# Designing a minibinder for 5-formyltetrahydrofolate cyclo-ligase

The target is 5-formyltetrahydrofolate cyclo-ligase from Gammaproteobacteria.

Target sequence: MPASQKRSLRQFYRAARRALSDDCQRRHARTVAEEISKRLADDATVAAYLARDGEVDLGNLIERCWQRGISVAVPVLLHREMRFAAYRRAEPVRANRFGIDEPSIPEFVTPDVVLTPLVAFDGQGRRLGMGGGYYDRYFNAPPIAKRIGIAHECQRADGLPSAPTDVALTDVVTENGWQSF

Starting binder, 67 residues: MEEPRISEEEAKRVLERLADDPKIRTYNKLKGAVWDLISDPLGMDFDEFEEWFRENYRELIRRRRRR

Folding the sequences together gives this model.
Amino acid sequence: MPASQKRSLRQFYRAARRALSDDCQRRHARTVAEEISKRLADDATVAAYLARDGEVDLGNLIERCWQRGISVAVPVLLHREMRFAAYRRAEPVRANRFGIDEPSIPEFVTPDVVLTPLVAFDGQGRRLGMGGGYYDRYFNAPPIAKRIGIAHECQRADGLPSAPTDVALTDVVTENGWQSF
Amino acid sequence: MEEPRISEEEAKRVLERLADDPKIRTYNKLKGAVWDLISDPLGMDFDEFEEWFRENYRELIRRRRRR
């Protein structure tokens, strides 16, 4: 698929996401947190992301996980690779080259469940990201994790281009609820 | 589908606007915020963008010190 098609789709769906009001963003974040929290086992290790650019905020979910003693991890970027490091309340962080906070002293872990940010997704669990390939490279290596897309409903597309190296989501959660693929 | 584009002047205005945001407190946070808004319209990869950002941030700071 042409790179220009992906760039145009990113612009469209990112604009739709950014157009959501603060009230919508807060409501969607609460619903997503509830849908995920009720399905997490107490002994799970959950990889979350730190939201940016209008992504569904996971702060409420992360706080709920900490209150239940559920292990939370966040991305750490190592050149072209991504790993997940334990994320603890009040832990010192530093922004990486992309401006995303990471634990200052990472303790790497292997999550059971990966909450996956995206720009768009479709009805077959395909997703369009920001083009860095970090989640696709992560998902193409063992061990296999549950891959749950986190999105606003406005990020749903009729169909998305795919490549052989793309790894589909197992599920998606929006303000309209949970969907398995 | 016709791909939207922005001018370099528009990209510099984005940088200038975000540099004034009190919630954006570090060089890397500003860089990431600008990257989020202009990466697709300008068609740069991240390494090209980092060079562009460094030069234009430096120019912005110089202009503001002359005031």

All structures and binding effects here are model predictions, and experiments might show otherwise.

## Helix 2 and its surroundings

Would E3L with L37E tighten or loosen the binder's grip? Neither, the model suggests, so the starting design remains the baseline. In the N-terminal loop, Glu3's salt bridge to target Arg7 gives way to leucine packing against target Ser8 and Gln11. Position 37, in helix 2, goes from marginal contact to none.

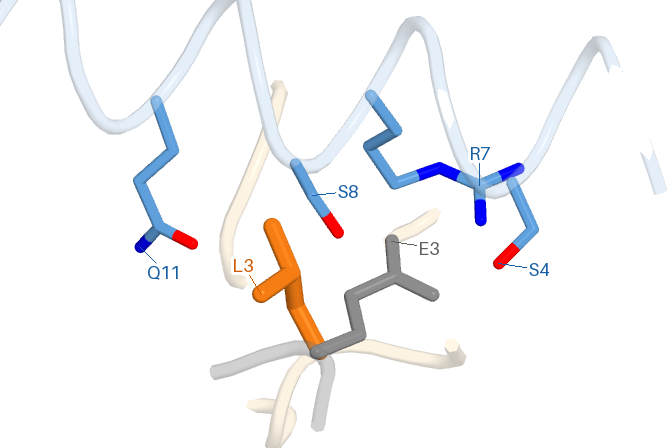
E3L near target Ser4, Arg7, Ser8 and Gln11, with the old side chain gray, the new one orange and target residues blue. Dashes in these pictures mark polar contacts in a single prediction; only those that persist from model to model count as bonds in the text.

Do R17K, S39M and R54N make a better, worse or equivalent binder? A worse one, as predicted, with no reliable pose. Of the three binder residues, only Ser39 in helix 2 reaches the target, grazing Arg14 and Met130, so the contacts leave the loss unexplained.

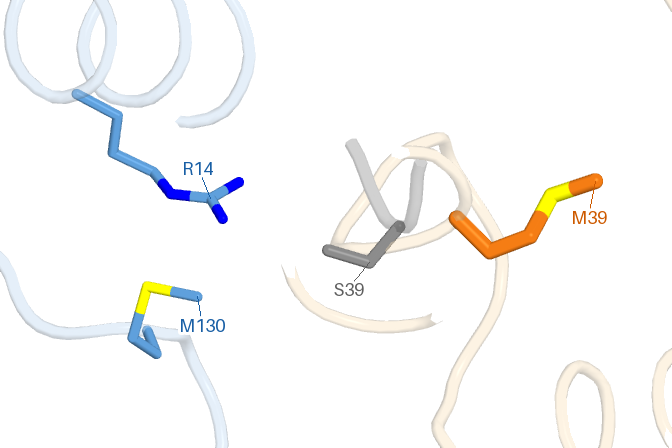
S39M beside target Arg14 and Met130.

What is the expected effect of L37Y with F46W? Binding should diminish, and the model cannot place the binder confidently. Phe46, in helix 3, rests against target Arg97 and Phe98. Tryptophan may be too large there, though the tyrosine could also be responsible.

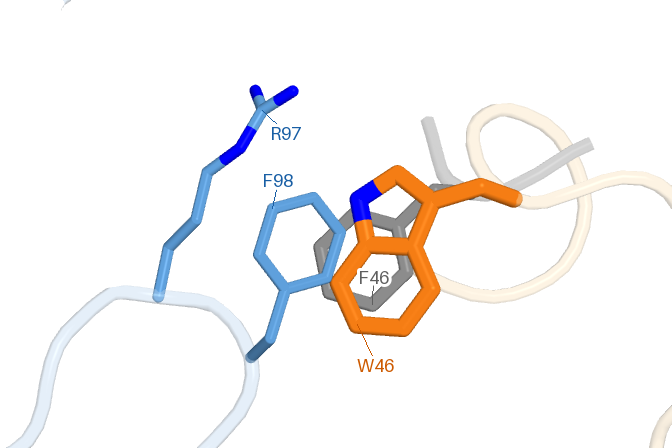
F46W beside target Arg97 and Phe98.

Which binds more tightly, the design with D36K and P41N or the baseline? The baseline is predicted to. Lysine at 36, in helix 2, gives up aspartate's salt bridge to target Arg52 and a backbone hydrogen bond to target Arg18. A positive charge among these arginines is plausibly unwelcome, and a new hydrogen bond from loop residue Asn41 to target Gln11 does not rescue the design.

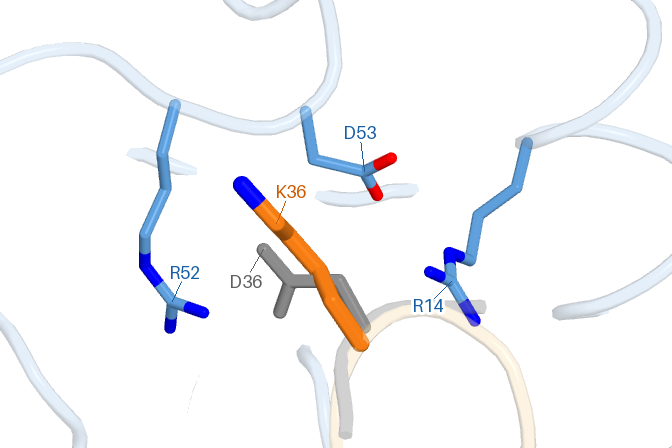
D36K among target Arg14, Arg52 and Asp53.

Would K29V, D36V and D40M tighten or loosen the grip? Loosen it greatly, the model predicts, leaving no dependable pose. These substitutions remove the salt bridges from Lys29 to target Asp101, Asp36 to target Arg52 and Asp40 to target Arg14. The combined loss is a likely cause.

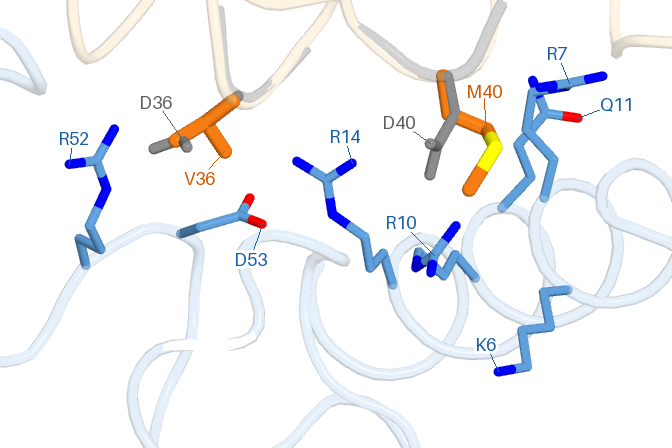
D36V and D40M laid onto the earlier pose, near target Arg7, Arg10, Arg14, Arg52 and Asp53.

Is the design with G32I and S39E better, worse or equivalent? Its computed binding is far worse, and its placement uncertain. Gly32, in helix 2, hydrogen-bonds through its backbone to target Arg52. A branched side chain may obstruct that close approach, although S39E cannot be ruled out.

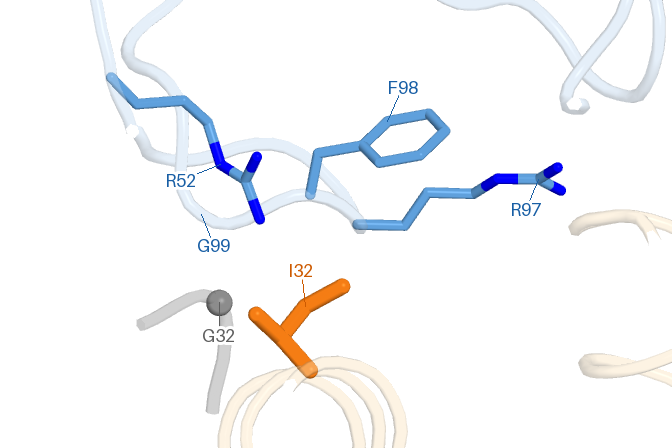
G32I near target Arg52, Arg97, Phe98 and Gly99.

What should D36L, P41L, E48G and R64Y do to binding? They are expected to enhance it greatly, and this design becomes the baseline. Asp36 paired with target Arg52 but also sat close to the like charge of target Asp53. Leucine packs against both and keeps the backbone hydrogen bond to target Arg14, so it may relieve repulsion while still filling the space.

Binder Ser39 also gains a hydrogen bond to that arginine. Position 41 still only brushes target Gln11, while 48 and 64, in helix 3, make no lasting contact.

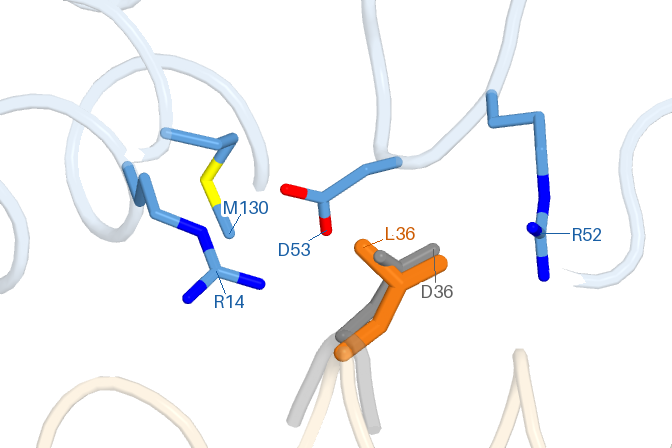
D36L among target Arg14, Arg52, Asp53 and Met130.

Which binds more tightly, the design with E3L and L36D or the new baseline? The baseline, by a wide predicted margin. Aspartate regains its salt bridge to target Arg52, along with its uneasy closeness to target Asp53. Position 3 merely loses a faint touch on target Ser4. This supports leucine at 36, though the accompanying E3L prevents a clean test.

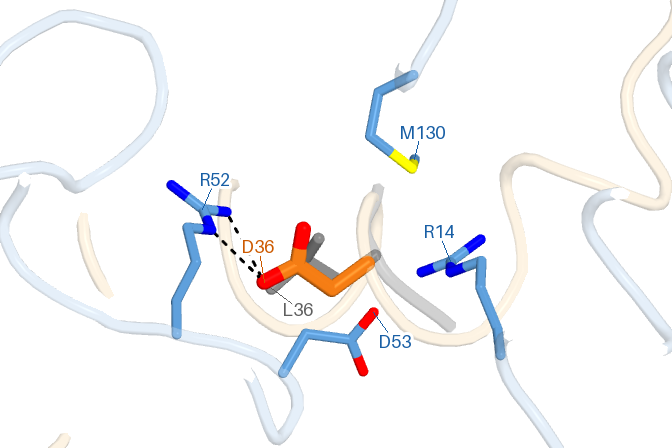
L36D among target Arg14, Arg52, Asp53 and Met130.

## The loops and the patch around target Arg97

Would L37E with L41K tighten or loosen the grip? Tighten it, according to the model, and both join the baseline. The contacts offer no explanation: position 37 stays clear of the target, and 41 still skims target Gln11. Charged side chains may simply suit these peripheral sites better than leucines.

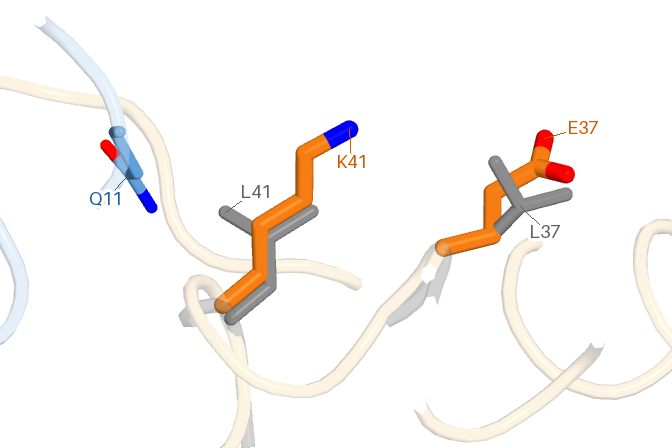
L41K and L37E, with target Gln11.

Do E3L, S39A and L42I make a better, worse or equivalent binder? A much worse one, by prediction. Alanine lacks the hydroxyl with which Ser39 can hydrogen-bond to target Arg14, and neighboring Asp40 loses contacts with target Arg10 and Gln11. Positions 3 and 42 hardly engage the target either way. The loop around Asp40 may be less firmly held, but no single substitution can be blamed.

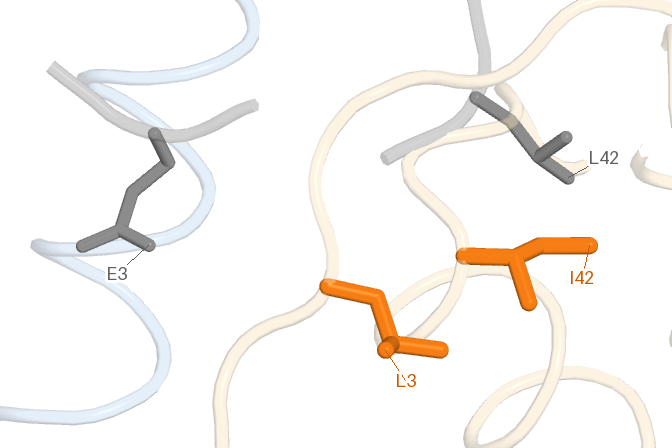
E3L and L42I, with the old binder laid onto the new pose and no target residue near enough to draw.

What is expected of P4E, N28L, F46N and D47N? Sharply diminished binding, with no trustworthy pose. Pro4 has no stable contact, but Asn28, in helix 2, hydrogen-bonds to the backbone of target Ala95 and Asn96, which a leucine side chain cannot do. In helix 3, Phe46's aromatic packing and Asp47's salt bridges to target Arg80 and Arg97 are also sacrificed. Together, these losses probably undo this side of the interface.

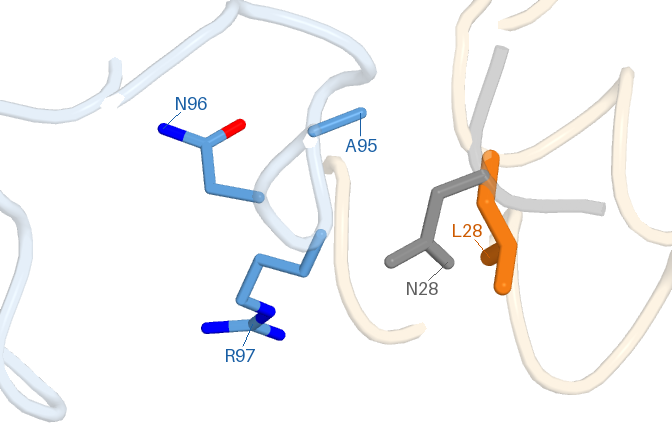
N28L laid onto the earlier pose, beside target Ala95, Asn96 and Arg97.

Which binds more tightly, the design with M1S, R5T and L42W or the baseline? They look equivalent in the model, so the baseline stays. Threonine removes a like-charge encounter between binder Arg5 and target Arg7. Ser1 and Trp42 only graze the target, which fits the lack of change.

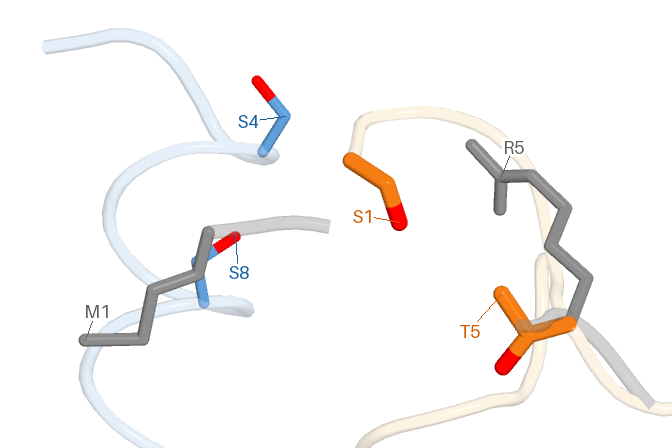
M1S and R5T near target Ser4 and Ser8, with the old binder laid onto the new pose.

Would E2K with A11L tighten or loosen the grip? The prediction is a looser grip. Neither position 2 nor position 11, in helix 1, holds a target contact before or after. Binder Asn28 loses packing against target Ala95, and Asp40 against target Arg10, so the effect seems indirect.

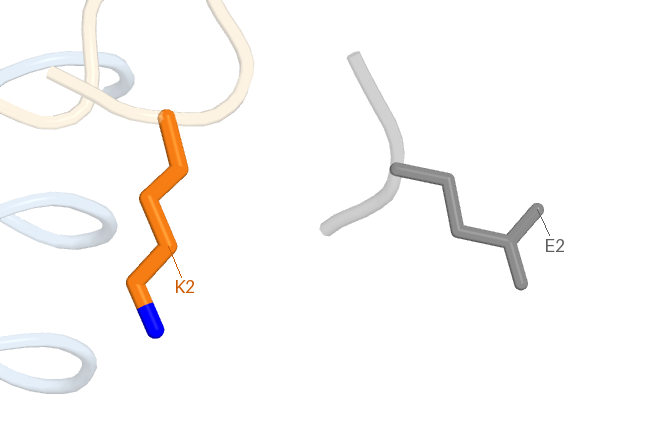
E2K, with the old binder laid onto the new pose and no target residue near enough to draw.

Is the design with P4R, N28K, K31E and S39R better, worse or equivalent? It is predicted to be far worse, and the model settles on no pose. Asn28's hydrogen bonding is again disturbed, as is Lys31, which lies along target Arg97 and bonds to its backbone. Arginine at 39 would also put positive charge beside target Arg14. Any of these could contribute.

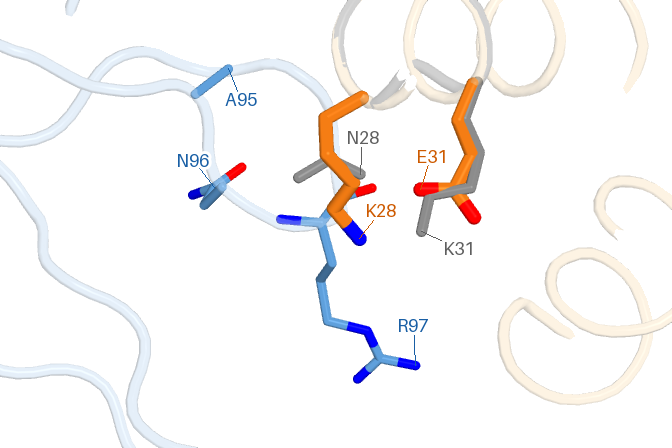
N28K and K31E laid onto the earlier pose, beside target Ala95, Asn96 and Arg97.

What should S39M, L42I and G43D do to binding? They are expected to enhance it, and all are kept. Position 39 trades its hydrogen bond to target Arg14 for nonpolar packing against target Met130. In the loop, Asp43 forms a salt bridge with target Arg7 where glycine made no contact, and Asp40 gains one with target Arg10. Ile42 remains peripheral. S39M and L42I each appeared in a design predicted to be weaker, so their value may depend on context.

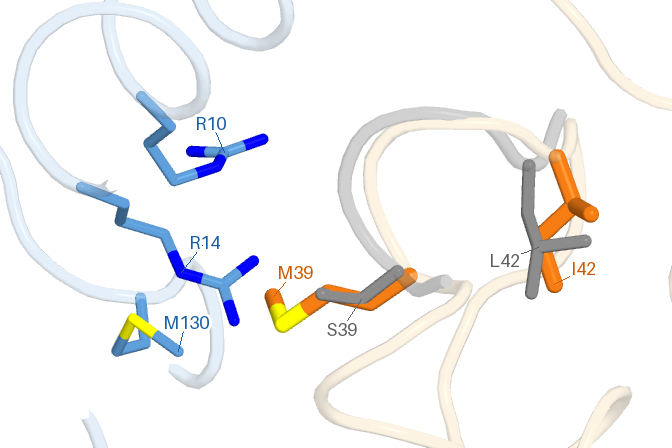
S39M and L42I near target Arg10, Arg14 and Met130.

## The whole interface

That last design is the best overall, with a confidently modelled interface and far better predicted binding than the start. It carries D36L, L37E, S39M, P41K, L42I, G43D, E48G and R64Y.

Final sequence: MEEPRISEEEAKRVLERLADDPKIRTYNKLKGAVWLEIMDKIDMDFDGFEEWFRENYRELIRRYRRR

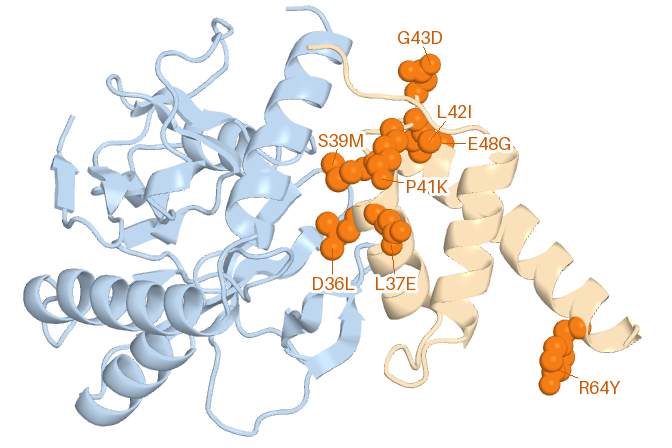
The final complex, with the target pale blue, the binder pale orange and side chains that differ from the start as orange spheres.

The predictions favor acidic binder residues facing the target's arginines: Asp40 for Arg10 and Arg14, Asp43 for Arg7, and Asp47 and Glu50 for Arg97. Where the target mixes charges, at Arg52 and Asp53, they favor leucine at binder position 36, with methionine at 39 reaching target Met130.

They also favor keeping the binder's Asn28 for hydrogen bonds to the target backbone, Lys29 for target Asp101, Lys31 and Phe46 for packing against target Arg97, and a tiny glycine at 32. Because substitutions always came in groups, each preference is an inference. On that evidence, avoid either charge at 36, bulk at 32, positive charge at 39, and stripping several salt bridges at once.